# Mutating a nanobody against a DUF982 protein

The target is a DUF982 domain-containing protein from Rhizobiaceae.

Target sequence: MSTLVIESDFTVAWKVPVQVRVGRGFVESVRGPEEGLQYLSYRWPVTSGTCYDEARLKCLRALQKRFPCEAARDAFILAAQEARMLAS

Starting nanobody, numbered sequentially along the chain: EVQLVESGGGLVQPGGSLRLSCAASGSTISTNLVAWYRQAPGKGRELVAGIVFKDNTFYADSVKGRFTISRDNAKNTLYLQMNSLRPEDTAVYYCAFYKFIPSRNTVRVYWGQGTLVTVSS

Structure prediction before any mutation:
């Protein structure tokens, strides 16, 4: 019979959200690596490229508590710039 | 609260196959990050495979083409099909569930107790 082991909760919010625009839509705030990974997975115009790959990996690793959350923000910004989605 | 029950481990010869299961209760796993990790003797715990959101999968390079992660949302169960097993796949395999808590911008991680897989002749 397996025993469940719980780790303490950890924060996955960026201090300053990243502002993006998907296509011709409104500017949207991305608040952390979970939301970032949602955008990268389902709302990105092209799911390829060096910055895209790095952002996807680093946001995932941040959710696993294996990479710094704010450093994943840096990678996400670069991917948004690569995709011409960065709004500010 | 969330409970994870792993099963399917055992002793198998090189080249053999095993299917691991992780039955979850207390929360749905369909929209969260779920993963298999393994820990070989004297080593750290490493990611094997995962699914995030609906169907976005990822694999460690060492298992690509040999292992397949899948999820049955109706049974709230995560699977790992392990084919072409090698002695270096010997490890305790853990199911992990990363529950997102959007209102608090936090993640809560739940681990099973693990299931031993031994690949030996």
């Amino acid at each position: 019979m397996s025993t469940l082991v719980i780790e303490s909760d950890f924060t996955v919010a960026w201090k300053v959200p990243v502002q993006v625009r998907v296509g011709r839509g409104f500017v949207e705030s991305v608040r952390g690596p979970e939301e970032g990974l949602q955008y990268l997975s389902y709302r990105w115009p092209v799911t390829s490229g060096t910055c895209y790959d790095e952002a996807r990996l680093k946001c995932l690793r941040a959710l696993q508590k294996r990479f710094p959350c704010e450093a994943a923000r840096d990678a996400f910004i670069l991917a948004a710039q690569e995709a011409r989605m960065l709004a500010s | 609260e969330v409970q994870l029950v792993e099963s399917g481990g055992g002793l198998v010869q090189p080249g053999g196959s095993l299917r691991l299961s992780c039955a979850a209760s207390g929360s749905t796993i369909s929209t969260n990050l779920v993963a298999w990790y393994r820990q070989a003797p004297g080593k750290g715990r490493e990611l094997v495979a995962g699914i995030v959101f609906k169907d976005n999968t990822f694999y460690a390079d060492s298992v690509k083409g040999r292992f397949t992660i899948s999820r049955d949302n109706a049974k709230n169960t995560l699977y790992l099909q392990m084919n072409s097993l090698r002695p270096e796949d010997t490890a305790v395999y853990y199911c992990a569930f990363y529950k997102f808590i959007p209102s608090r911008n936090t993640v809560r991680v739940y681990w099973g107790q693990g299931t031993l897989v031994t690949v030996s002749s």

All structures and changes in binding here are computed predictions, unconfirmed by measurement.

## CDR2 and the CDR3 strand

The binder's Val52 grazes target Leu37 and Tyr42, while its Asn105 pairs backbones with target Val12 and rests on Ala13. Do V52D and N105Y help or harm binding?

Result: They are predicted to help, and both are carried forward. Asp52 forms a salt bridge with target Arg56. Tyr105 keeps the old contacts, adds packing on target Arg31 and Glu35, and hydrogen-bonds to Glu35. Either could explain the gain, which comes despite two hydrogen bonds lost elsewhere.

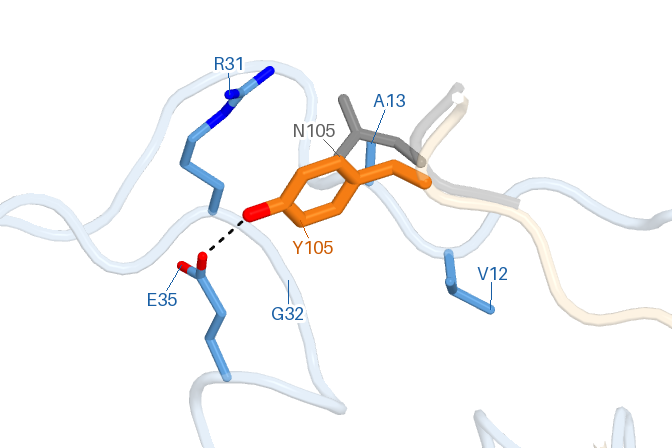
N105Y (old side chain gray, new orange) beside target Val12, Ala13, Arg31 and Glu35 (blue). Only one of the repeated predictions is pictured each time, with dashes for its possible hydrogen bonds; a bond that most other predictions lack is treated as absent in the text.

The binder's Val107 pairs backbones with target Phe10 and packs against Phe10 and Val12; its Tyr110 touches target Leu4 and Ile6. Is the V107L, Y110W mutant stronger or weaker than the best design so far?

Result: Much weaker, by prediction, with no reliable pose. Either larger side chain may crowd the target's N-terminal loop.

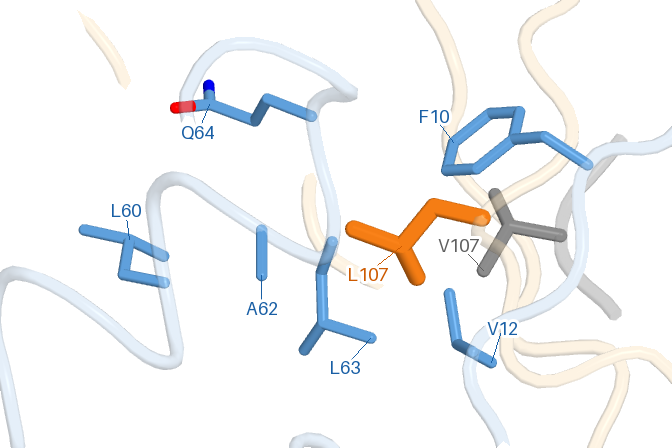
V107L, overlaid on the earlier pose, near target Phe10, Val12 and Leu63.

The binder's Phe53 lies against target Leu37, Gln38 and Tyr42, and its Tyr98 against target Gln64. Which bin fits F53L with Y98W: stronger binder, weaker binder or no change?

Result: A far weaker predicted binder, which cannot be placed with confidence. Leucine lacks the flat ring that may suit this helix surface, and tryptophan may be too bulky.

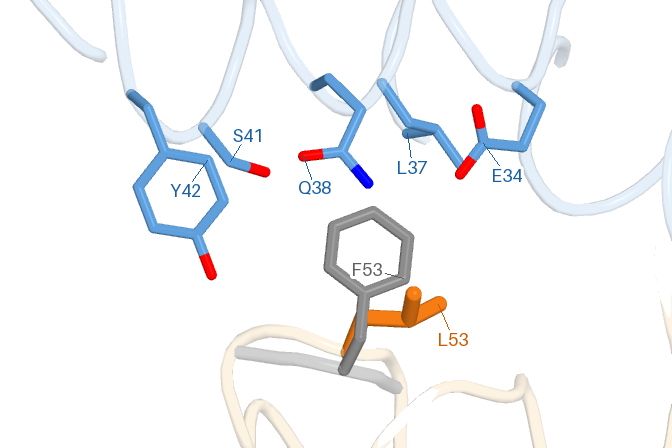
F53L, overlaid on the earlier pose, near target Leu37, Gln38 and Tyr42.

F53M replaces that same ring, and Y105K replaces the binder's tyrosine on target Ala13, Arg31 and Glu35. Does this mutant bind more tightly or more loosely?

Result: Far more loosely in the model, without a dependable pose. Lysine could pair with target Glu35 but also approaches the positive Arg31, and both flexible replacements probably pack less well than rings.

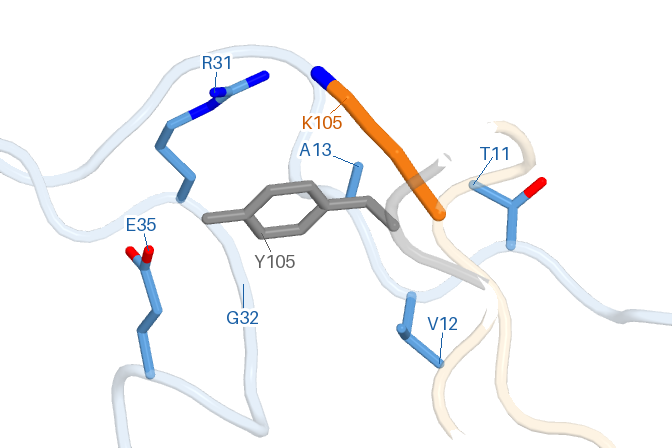
Y105K, overlaid on the earlier pose, near target Ala13, Arg31 and Glu35.

The binder's Ile101 brushes target Asp9, while its Arg108 forms a salt bridge with Asp9 and touches Ile6. Could I101R and R108L give a tighter hold?

Result: No, the predicted hold is much looser and the pose uncertain. Leucine cannot make the salt bridge, and an arginine at 101 apparently does not compensate.

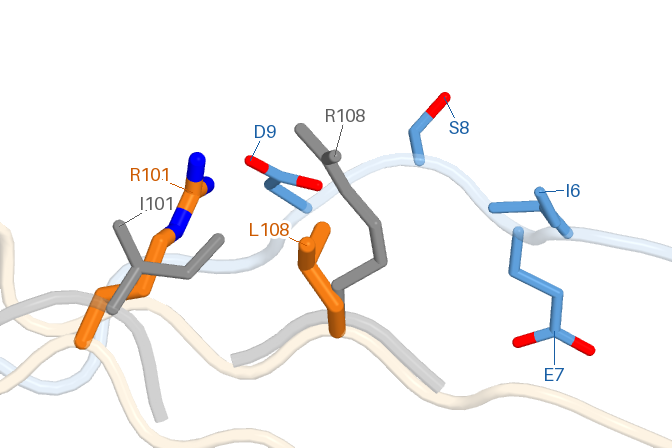
R108L and I101R, overlaid on the earlier pose, near target Ile6 and Asp9.

The binder's Tyr105 and Val107 pair backbones with target Val12 and Phe10, respectively. Do Y105G and V107I help or harm?

Result: They do great harm in the prediction, leaving no trustworthy pose. Glycine removes the ring and may loosen the strand, while isoleucine may overfill the valine's space.

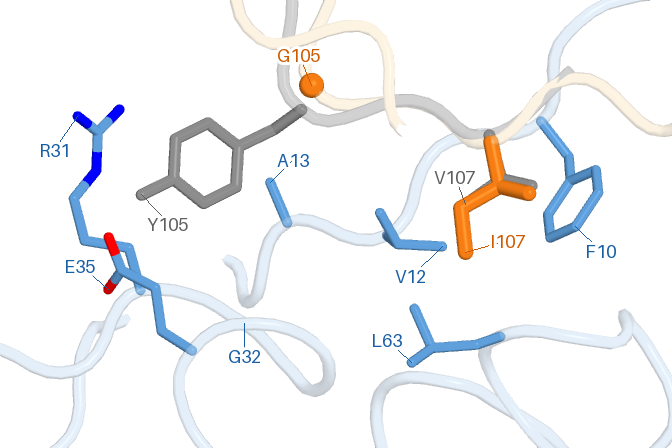
Y105G and V107I, overlaid on the earlier pose, near target Phe10, Val12 and Glu35.

## Along the target's helices

The binder's Asn56 only skims target Arg56, and its Pro102 has no steady partner. Is the N56L, P102R mutant stronger or weaker?

Result: Stronger, as modelled, and it becomes the best design so far. Arg102 forms salt bridges with target Glu34 and Glu35, and Leu56 packs against target Arg56. Charge pairing and added nonpolar contact may both contribute.

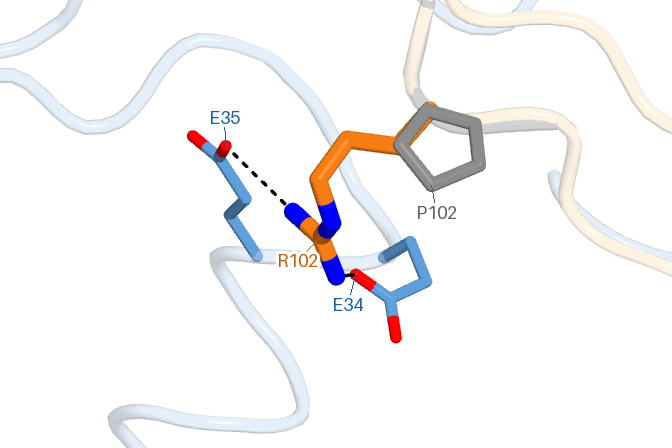
P102R beside target Glu34 and Glu35.

The binder's Asp52 pairs with target Arg56, and its Thr106 rests on target Asp9 and Phe10. Where do D52Y and T106H belong: stronger, weaker or unchanged?

Result: Much weaker, by prediction. Tyr52 hydrogen-bonds to target Glu34 and Gln38, and His106 to target Thr11. However, Asp52's salt bridge goes, as do binder Arg102's bridge to Glu35 and binder Phe53's contact with Leu37. The new bonds may come at the cost of disturbing their neighbors.

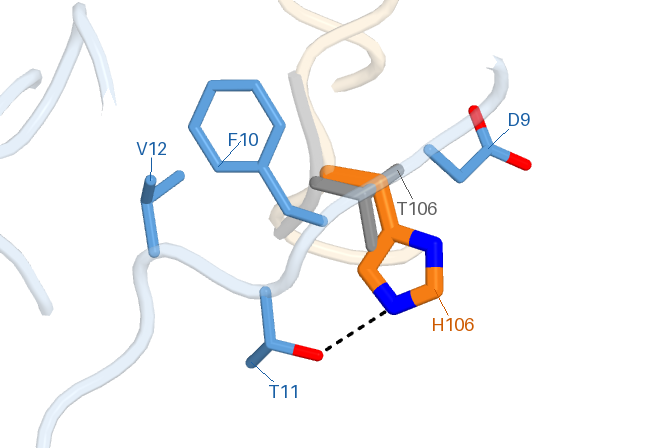
T106H beside target Asp9, Phe10 and Thr11.

The binder's Leu33 sits on target Leu60 and Gln64, while its Ile101 hardly reaches target Asp9. Does the L33F, I101H mutant bind more tightly or more loosely?

Result: Far more loosely, the model suggests. Phe33 touches target Leu37, Leu60 and Leu63 but leaves Gln64, and His101 finds no steady partner. The ring may be too large, though the contacts alone do not explain so big a drop.

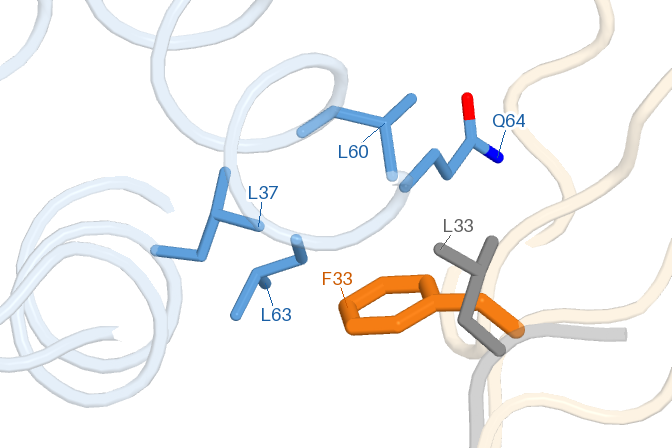
L33F among target Leu37, Leu60, Leu63 and Gln64.

## The middle of CDR3

The binder's Phe100 packs against target Val12 and Glu34, and its Val107 against target Phe10 and Val12. Could F100D and V107T tighten the hold?

Result: No, a much looser hold is expected, and no convincing pose emerges. Aspartate would put a negative charge near target Glu34, and threonine a hydroxyl into a nonpolar contact.

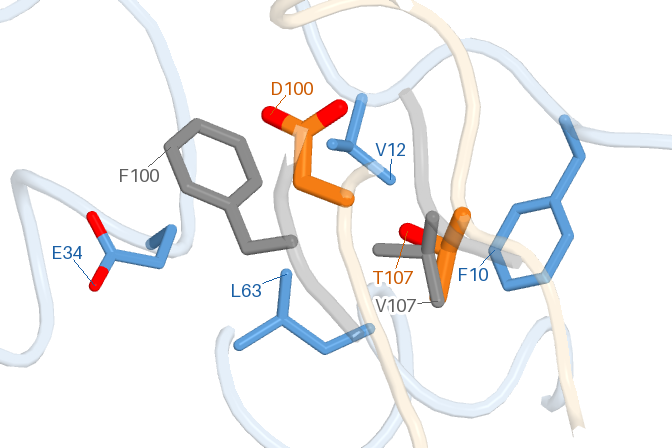
V107T and F100D, overlaid on the earlier pose, near target Phe10, Val12 and Glu34.

F100I replaces that same binder phenylalanine, and Y105F removes the hydroxyl from the binder tyrosine bonded to target Glu35. Do they help or harm?

Result: They harm predicted binding greatly. Ile100 touches target Glu34 but misses Val12. Phe105 keeps its backbone pairing but loses target Glu35, as does binder Arg102. Both poorer packing and lost polar contacts are plausible causes.

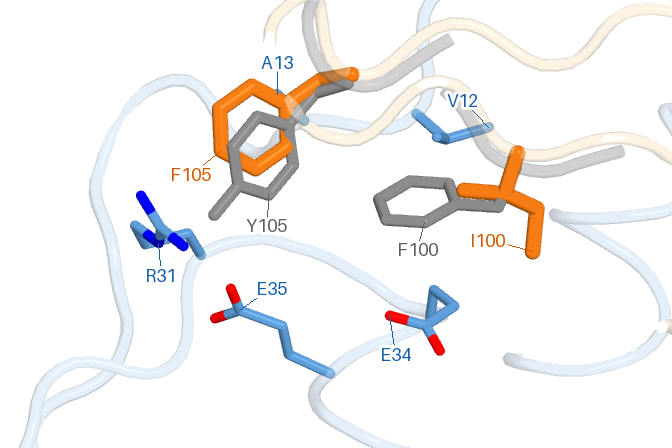
Y105F and F100I beside target Val12, Arg31, Glu34 and Glu35.

The binder's Tyr98 leans on target Gln64, and its Phe100 spans target Val12 and Glu34. Is the Y98F, F100L mutant stronger or weaker?

Result: Far weaker in the prediction, with its placement unresolved. Leucine may not fill the ring's space, and the missing hydroxyl at 98 could also matter.

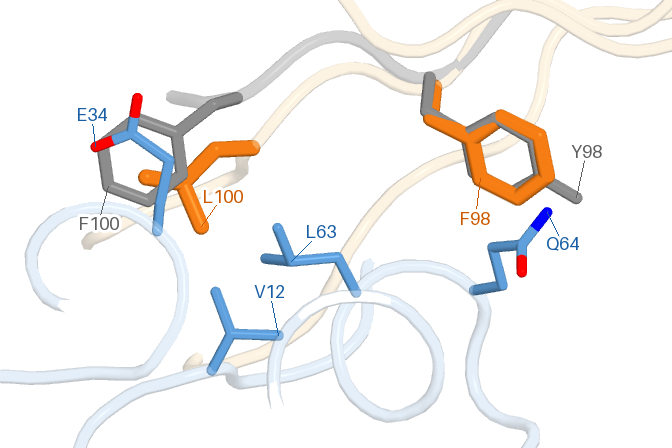
F100L and Y98F, overlaid on the earlier pose, near target Val12, Glu34 and Gln64.

The binder's Arg102 bridges target Glu34 and Glu35, while its Arg104 has no lasting contact. Which bin takes R102K with R104K: stronger, weaker or no change?

Result: No real predicted change, so the arginines stay. Lys102 only grazes target Glu35, and Lys104 has no steady partner. Positive charge near the glutamates may matter more than exact salt bridges.

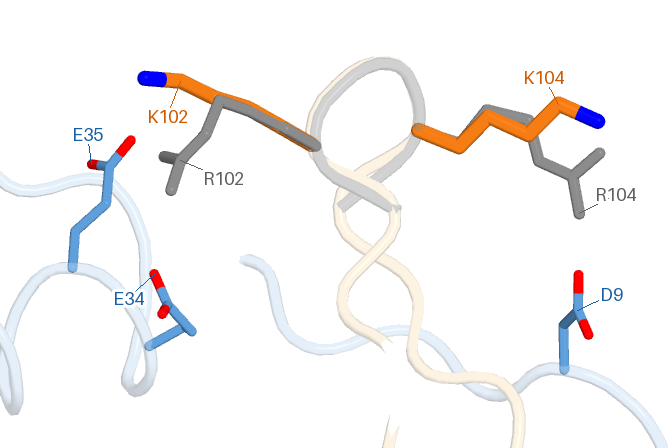
R102K and R104K with target Asp9, Glu34 and Glu35.

## Around target Leu60 and Phe10

The binder's Leu33 and Phe58 both rest on target Leu60 and Gln64. Does the L33V, F58D mutant bind more tightly or more loosely?

Result: Far more tightly, by prediction, and both mutations are kept. Asp58 forms salt bridges with target Arg61 and Arg66 and touches Leu57. Val33 keeps the old contacts and adds target Leu63, while binder Leu56 now reaches Leu60. Matching the arginines' charge and a snugger fit probably both help, although binder Asp52 loses its salt bridge.

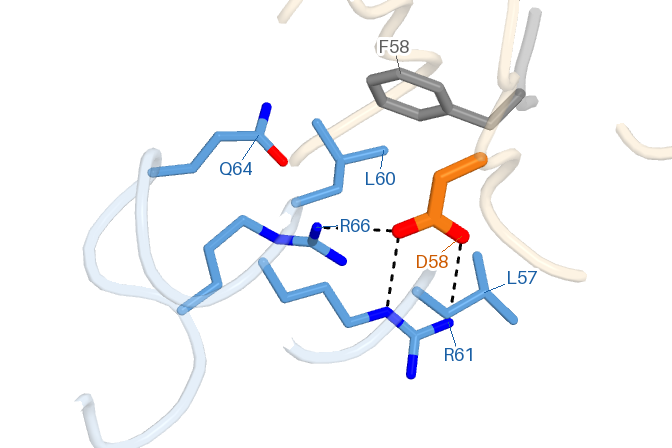
F58D beside target Leu57, Arg61 and Arg66.

The binder's Leu56 packs against target Arg56 and Leu60, and its Val109 lightly touches target Val5, Glu7 and Phe10. Could L56Q and V109D give a tighter hold?

Result: No, the modelled hold is looser. Gln56 keeps target Arg56 but loses Leu60, and Asp109 merely brushes target Ile6 and Ser8. Lost nonpolar packing, or a negative charge near this acidic loop, may be responsible.

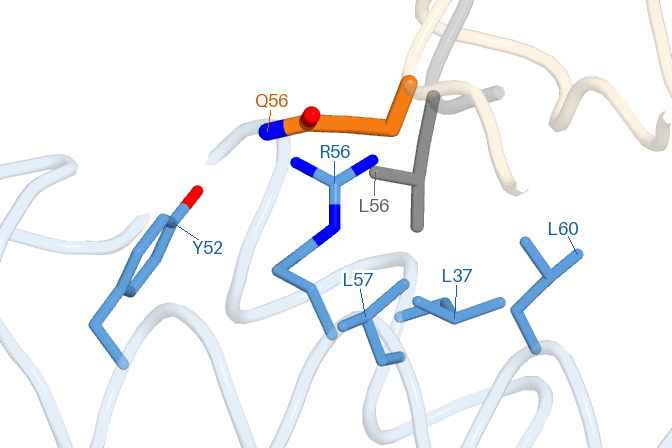
L56Q near target Arg56, Leu57 and Leu60.

The binder's Phe100 and Val107 both touch target Val12, and also Glu34 and Phe10, respectively. Do F100L and V107I help or harm?

Result: They are predicted to harm binding severely. Ile107 keeps target Phe10 and reaches Glu34 and Leu63, but neither new residue packs on Val12. Binder Tyr105 loses its backbone bond to Val12, and binder Arg102 its bridge to Glu34. Small changes in shape seem to unseat this part of CDR3.

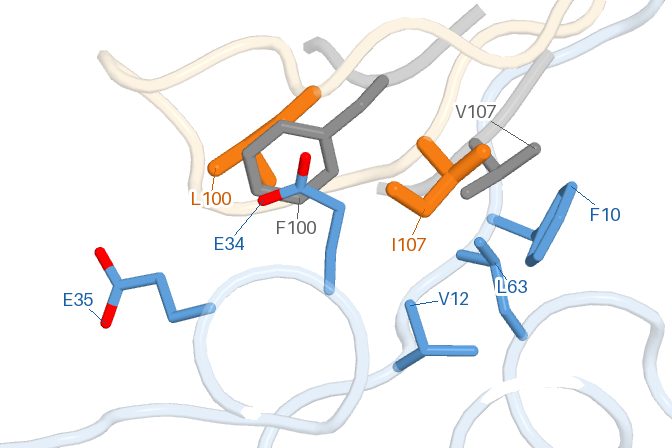
V107I and F100L beside target Phe10, Val12, Glu34 and Leu63.

## What the target wants

The best design overall carries L33V, V52D, N56L, F58D, P102R and N105Y, and is predicted to bind far better than the starting nanobody.

Final sequence: EVQLVESGGGLVQPGGSLRLSCAASGSTISTNVVAWYRQAPGKGRELVAGIDFKDLTDYADSVKGRFTISRDNAKNTLYLQMNSLRPEDTAVYYCAFYKFIRSRYTVRVYWGQGTLVTVSS

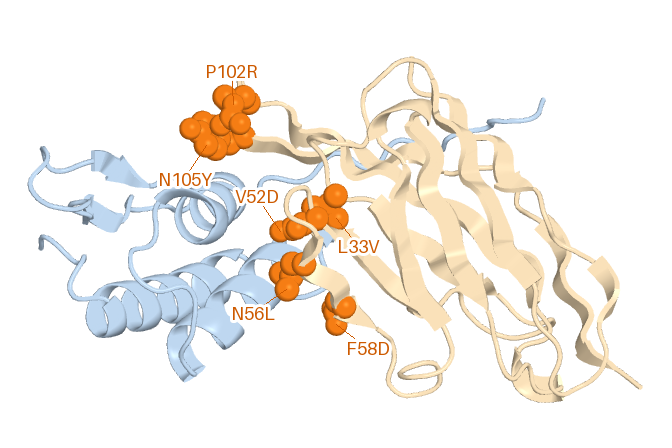
The final complex, with the target pale blue, the binder pale orange and the mutated side chains as orange spheres.

Because the mutations come in pairs, each position's role is an inference. The predictions favor a CDR3 strand whose residues 105 and 107 pair backbones with target Val12 and Phe10. They favor valine at binder position 107, phenylalanine at 100 to cover target Val12, and tyrosine at 105 to reach target Glu35.

On the helices, they favor the binder's Phe53 ring against target Leu37, Gln38 and Tyr42, its Tyr98 against target Gln64, and modest aliphatic side chains at 33 and 56 around target Leu60.

The favored charges are complementary: aspartate at binder 58 for target Arg61 and Arg66, arginine or lysine at 102 near target Glu34 and Glu35, and arginine at 108 for target Asp9. Binder Asp52 remains, but its salt bridge does not survive in the final model.

The predictions argue against added bulk at binder positions 33 and 107, acidic residues at 100 or 109, and even conservative replacements at 53, 98, 100, 105 and 107.